The surface this antibody covers is a stretch of helix and the strand beside it, offering aromatic rings, charged side chains and exposed backbone. It belongs to a BON domain-containing protein from Rhizobium.

Target sequence: MVGILNLLTIRPCPTVPAVRRRIEEALKRSAEVDAGGISVKVQDDKVVLEGGVCAWHERGVAERTAWSVPGVTAVENHIRIN

Starting Fv: VH: QVQLQESGPGLVKPSETLSLTCTVSGGSISGDLMWYGWIRQPPGKGLEWIGSILGSVRTDYNPSLKSRVTISVDTSKNQFSLKMNSMTAADTAVYYCARDGDFGPLSAPGFPNIAYDYWGQGTLVTVSS VL: QSALTQPPSVSGAPGQRVAISCTGSSANIGAGSYVHWYQQLPRTAPKLLIYGNSERPSGVPDRFSGSQSGTSASLVITGLQPEDEADYFCQSADSSLKAQVFGTGTKVTVL

Every structure and every effect on binding here comes from a computer prediction, not a measurement. Binder residues are marked HC (heavy chain) or LC (light chain) and numbered sequentially along each chain; unmarked residues are the target's. Each candidate is made from, and compared with, the baseline: the best design so far.

## Candidate 1

HC W35Q/L54M ranks about level with the starting design, which stays the baseline. HC Trp35 lies against Arg64 and Trp67, whereas glutamine finds no lasting partner. At HC 54, methionine keeps Trp67 but gives up Arg64 and Ser68. The contacts don't explain why these losses cost so little.

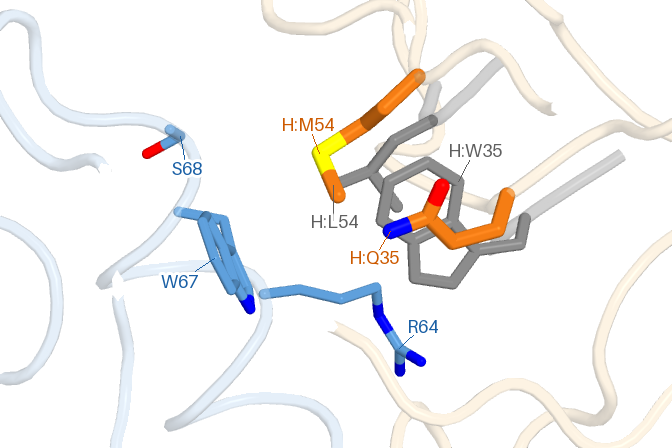
HC W35Q/L54M beside Arg64, Trp67 and Ser68, with old side chains gray, new ones orange and target residues blue. In every panel, a dashed line is a polar contact in that particular model; some don't hold up in repeat predictions, and the text doesn't count them.

## Candidate 2

HC L33I/R58T/F111Y ranks worse, and the complex cannot be modelled reliably. In the baseline, HC Leu33 contacts Arg64 and Thr65, HC Arg58 hydrogen-bonds to the backbone of Trp67 and Val72, and HC Phe111 only grazes the target. Threonine is probably too short to replace arginine's bonds, though any of the three mutations could contribute.

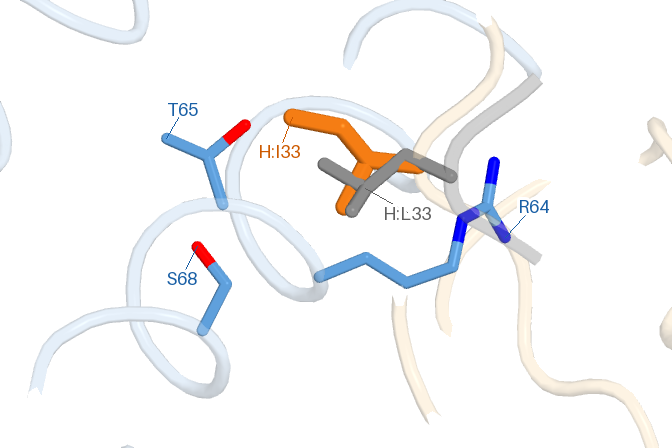
HC L33I with Arg64, Thr65 and Ser68.

## Candidate 3

HC L54M/D102L/S107D scores below the baseline, leaving the binding geometry uncertain. Alongside the change in helix packing at HC 54, leucine cannot keep HC Asp102's salt bridge to Arg64. HC Ser107 hydrogen-bonds to Glu63, so an aspartate there may introduce charge repulsion.

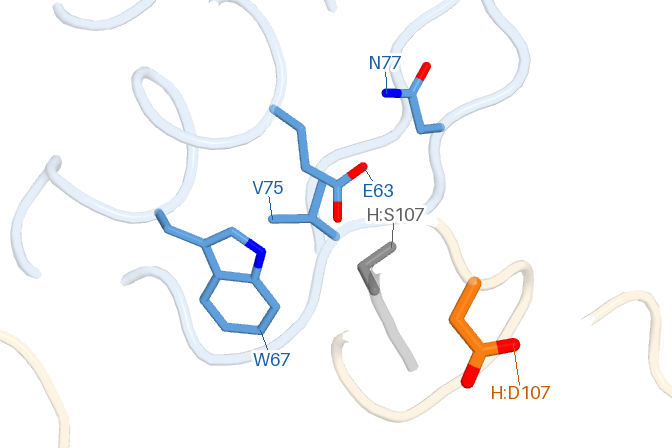
HC S107D among Glu63, Trp67, Val75 and Asn77.

## Candidate 4

HC D100W is expected to hurt. HC Asp100, in CDR-H3, sits at the edge of contact with Arg64. Tryptophan removes a complementary charge and adds bulk, either of which might explain why no dependable pose emerges.

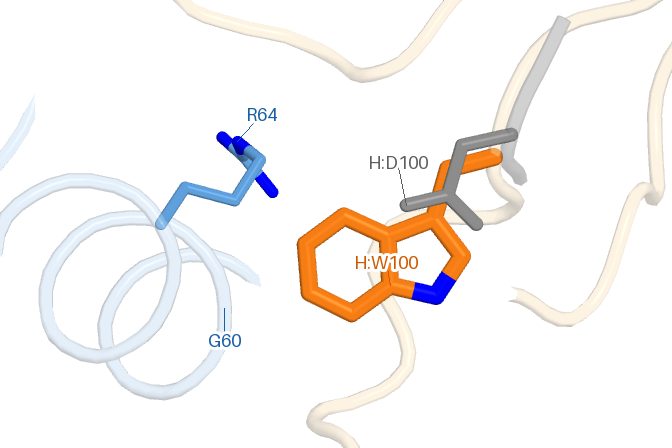
HC D100W near Gly60 and Arg64.

## Candidate 5

HC V57R/D60F ranks better and becomes the baseline. In CDR-H2, arginine gives up HC Val57's contact with Ser68, while HC Phe60 reaches Trp67, which the aspartate did not engage. LC Tyr34 and LC Glu55 also settle against Trp56. The added aromatic packing is a plausible cause, but neither mutation is tested alone.

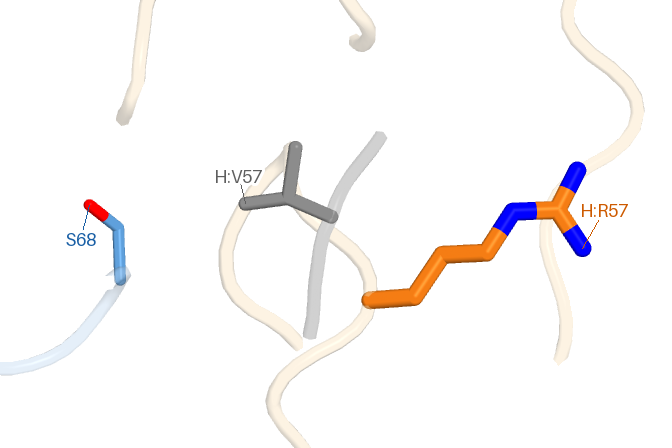
HC V57R next to Ser68.

## Candidate 6

With HC L54I/R58L/S107A, the design ranks worse. HC Ile54 loses Ser68, and HC Leu58 still touches Trp67 but cannot make arginine's hydrogen bonds. HC Ala107 loses the bonds to Glu63, and packing around Arg64 thins. Hydrophobic contact seems a poor substitute for these polar links.

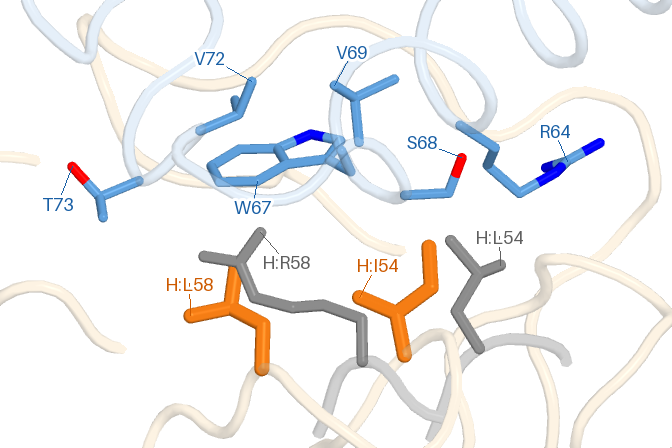
HC L54I/R58L with Arg64, Trp67, Ser68 and Val72.

## Candidate 7

HC W35E/R58M/S107R scores far below the baseline and has no trustworthy pose. It removes the ring lying against Arg64 and Trp67, the arginine that bonds to the target's backbone, and the hydroxyl that meets Glu63. Their individual costs cannot be separated.

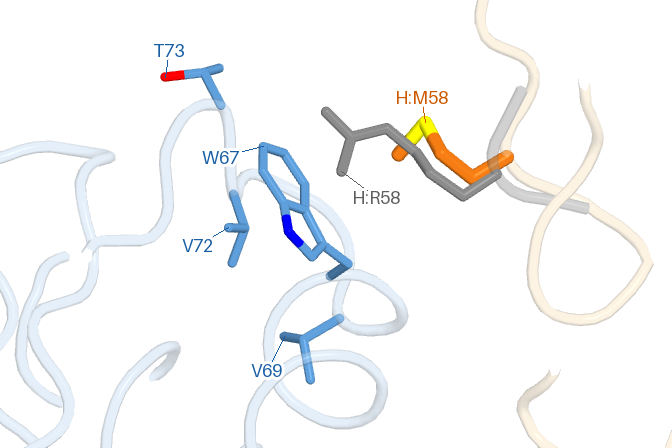
HC R58M, laid onto the earlier design's pose, near Trp67, Val69, Val72 and Thr73.

## Candidate 8

HC R58I/G110L ranks far worse, with the binder's placement unresolved. Isoleucine cannot supply HC Arg58's side-chain hydrogen bonds. HC Gly110 skims the target around Ala74 and Val75, where a leucine may not fit.

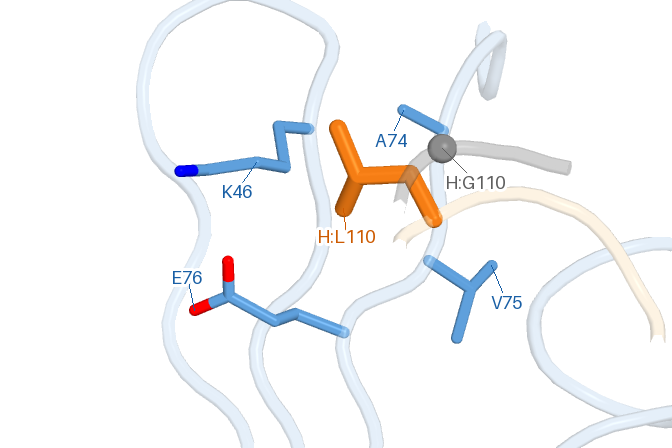
HC G110L beside Lys46, Ala74, Val75 and Glu76.

## Candidate 9

HC F103D is expected to help and is carried forward. Both phenylalanine and aspartate merely brush Trp56 and His57 from CDR-H3, so the contacts offer no clear reason for the gain.

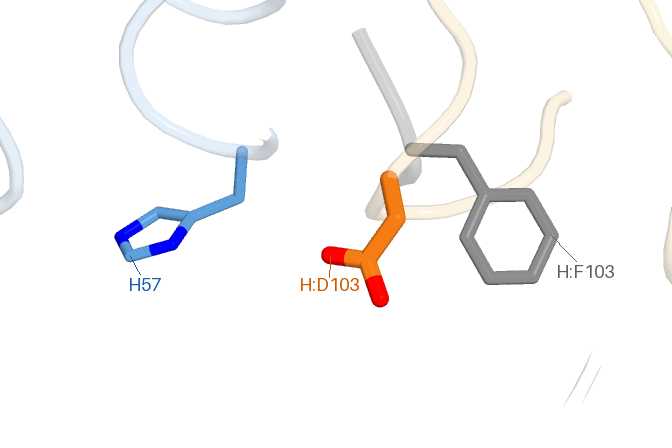
HC F103D next to His57.

## Candidate 10

HC L54Y/L106F scores above the baseline and replaces it. HC Tyr54 keeps leucine's contacts with Arg64, Trp67 and Ser68 and adds a hydrogen bond to the Arg64 backbone. HC Phe106 rests against Trp56, whereas leucine hardly engaged the target. Together these gains appear to outweigh some lost packing on Arg64 and a lost backbone bond between HC Gly110 and Val75.

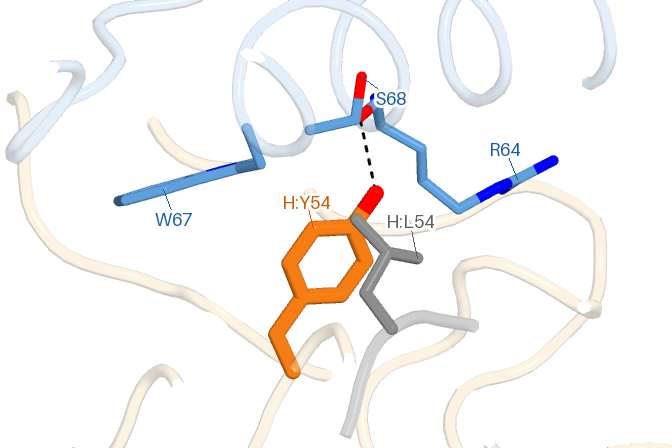
HC L54Y with Arg64, Trp67 and Ser68.

## Candidate 11

HC W35F ranks worse. Either ring contacts Trp67, and the bond from HC Gly110 to Val75 even returns, so the contacts leave the drop unexplained. Size alone is a doubtful answer, since glutamine was tolerated here in candidate 1, albeit in a different background.

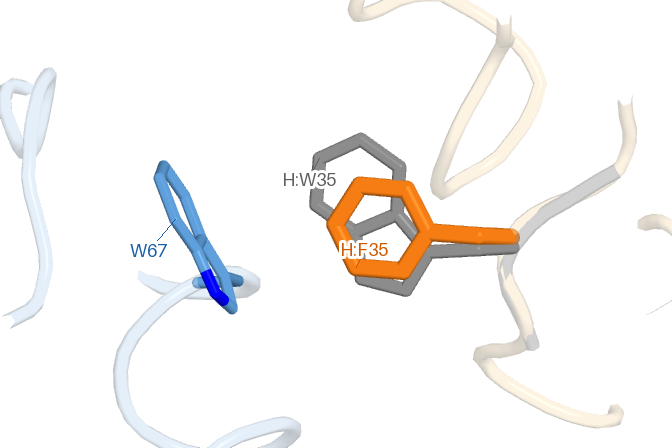
HC W35F beside Trp67, with the old binder laid onto the new pose.

## Candidate 12

HC D103F/P109A with LC K98R ranks better, and all three mutations join the baseline. The restored HC Phe103 contacts Trp56, as the aspartate by now does, but drops its hydrogen bond to the His57 backbone. HC 109 stays marginal to Glu76, and LC 98 has no stable target contact either way.

Elsewhere, HC Asp100 gains a salt bridge to Arg64, HC Gly110 bonds to Val75, and LC Tyr51 meets Trp56, although LC Glu55 loses a hydrogen bond there. The benefit may therefore be indirect, through resettling of the loops.

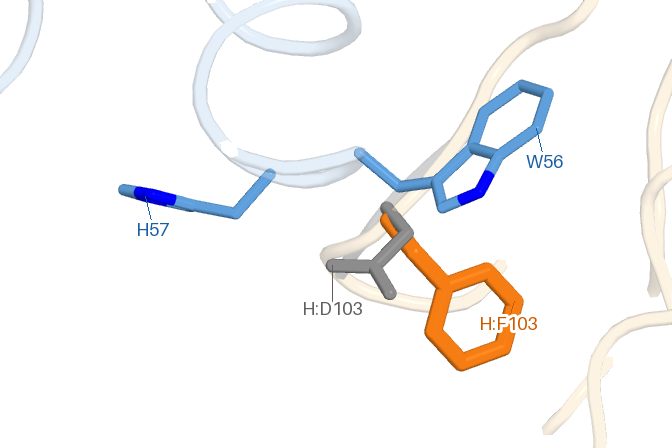
HC D103F with Trp56 and His57.

## Candidate 13

HC G110S is expected to hurt. Serine gains a hydrogen bond to Glu76, but glycine's backbone bond to Val75 disappears, as does HC Asp100's salt bridge. Glycine's small size and flexibility probably let the loop lie close along the strand.

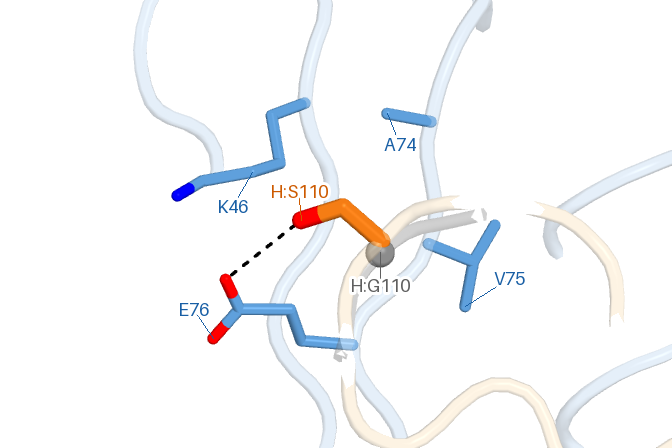
HC G110S near Lys46, Ala74, Val75 and Glu76.

## Candidate 14

HC M34Y/D100Y scores far below the baseline. HC Met34 leans on Arg64, a contact its replacement loses. HC Tyr100 still touches and hydrogen-bonds to Arg64, but as a neutral residue it cannot form the salt bridge. Both changes plausibly leave this arginine less well supported.

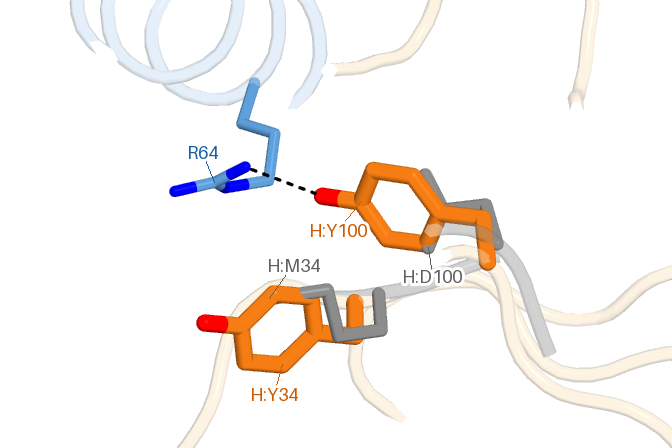
HC M34Y/D100Y around Arg64.

## Candidate 15

On its own, HC S107Y ranks far worse and yields no reliable complex. HC Ser107 bonds to Glu63 through both side chain and backbone, and pairs with the backbone of Asn77. Tyrosine also has a hydroxyl, but its large ring likely cannot fit where helix meets strand.

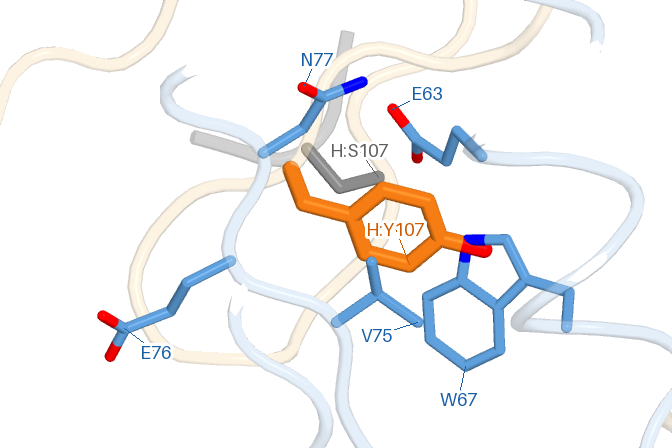
HC S107Y, laid onto the earlier design's pose, among Glu63, Trp67, Val75 and Asn77.

## Candidate 16

HC Y54L/D100E/A109P is expected to hurt considerably. HC Leu54 still covers the helix but lacks tyrosine's hydrogen bond, and HC Pro109 loses even the slight touch on Glu76. HC Glu100 preserves the salt bridge, yet HC Phe103 leaves Trp56 and HC Gly104 loses its bond to Arg64. The longer acid or the stiffer proline may shift CDR-H3.

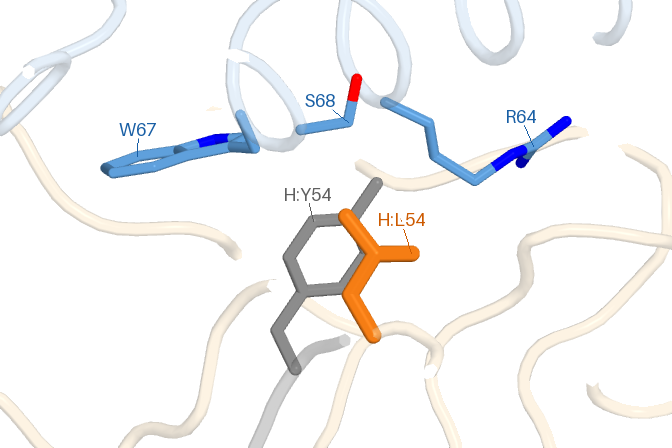
HC Y54L with Arg64, Trp67 and Ser68.

## What this target wants

The best design is candidate 12, which ranks far better than the start. It carries HC L54Y/V57R/D60F/L106F/P109A and LC K98R.

Final Fv: VH: QVQLQESGPGLVKPSETLSLTCTVSGGSISGDLMWYGWIRQPPGKGLEWIGSIYGSRRTFYNPSLKSRVTISVDTSKNQFSLKMNSMTAADTAVYYCARDGDFGPFSAAGFPNIAYDYWGQGTLVTVSS VL: QSALTQPPSVSGAPGQRVAISCTGSSANIGAGSYVHWYQQLPRTAPKLLIYGNSERPSGVPDRFSGSQSGTSASLVITGLQPEDEADYFCQSADSSLRAQVFGTGTKVTVL

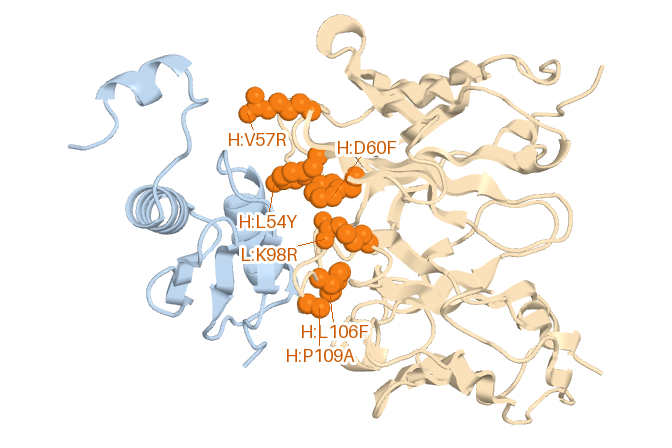
The final complex, with the target pale blue, the binder pale orange and side chains that differ from the start as orange spheres.

The predictions favor aromatic packing around the target's two interface tryptophans. Trp67 is met by HC Trp35, HC Tyr54 and HC Phe60, and Trp56 by HC Phe103, HC Phe106, LC Tyr34 and LC Tyr51. The added rings arrived with other mutations, so their individual value is uncertain, and aspartate also served well at HC 103.

Between the tryptophans, Arg64 is best served by a short acid at HC 100, packing from HC Met34 and hydrogen bonds from the binder's backbone. Nearer the strand, the predictions favor HC Arg58 reaching the backbone of Trp67 and Val72, HC Ser107 linking Glu63 to Asn77, and HC Gly110 pairing with Val75.

They disfavor bulky rings at HC 100 and HC 107, a side chain at HC 110, and phenylalanine in place of HC Trp35. Every candidate that replaces HC Arg58 or HC Ser107 also ranks worse, though usually with other mutations present, so the favored approach is to keep those polar links and build aromatic contact around them.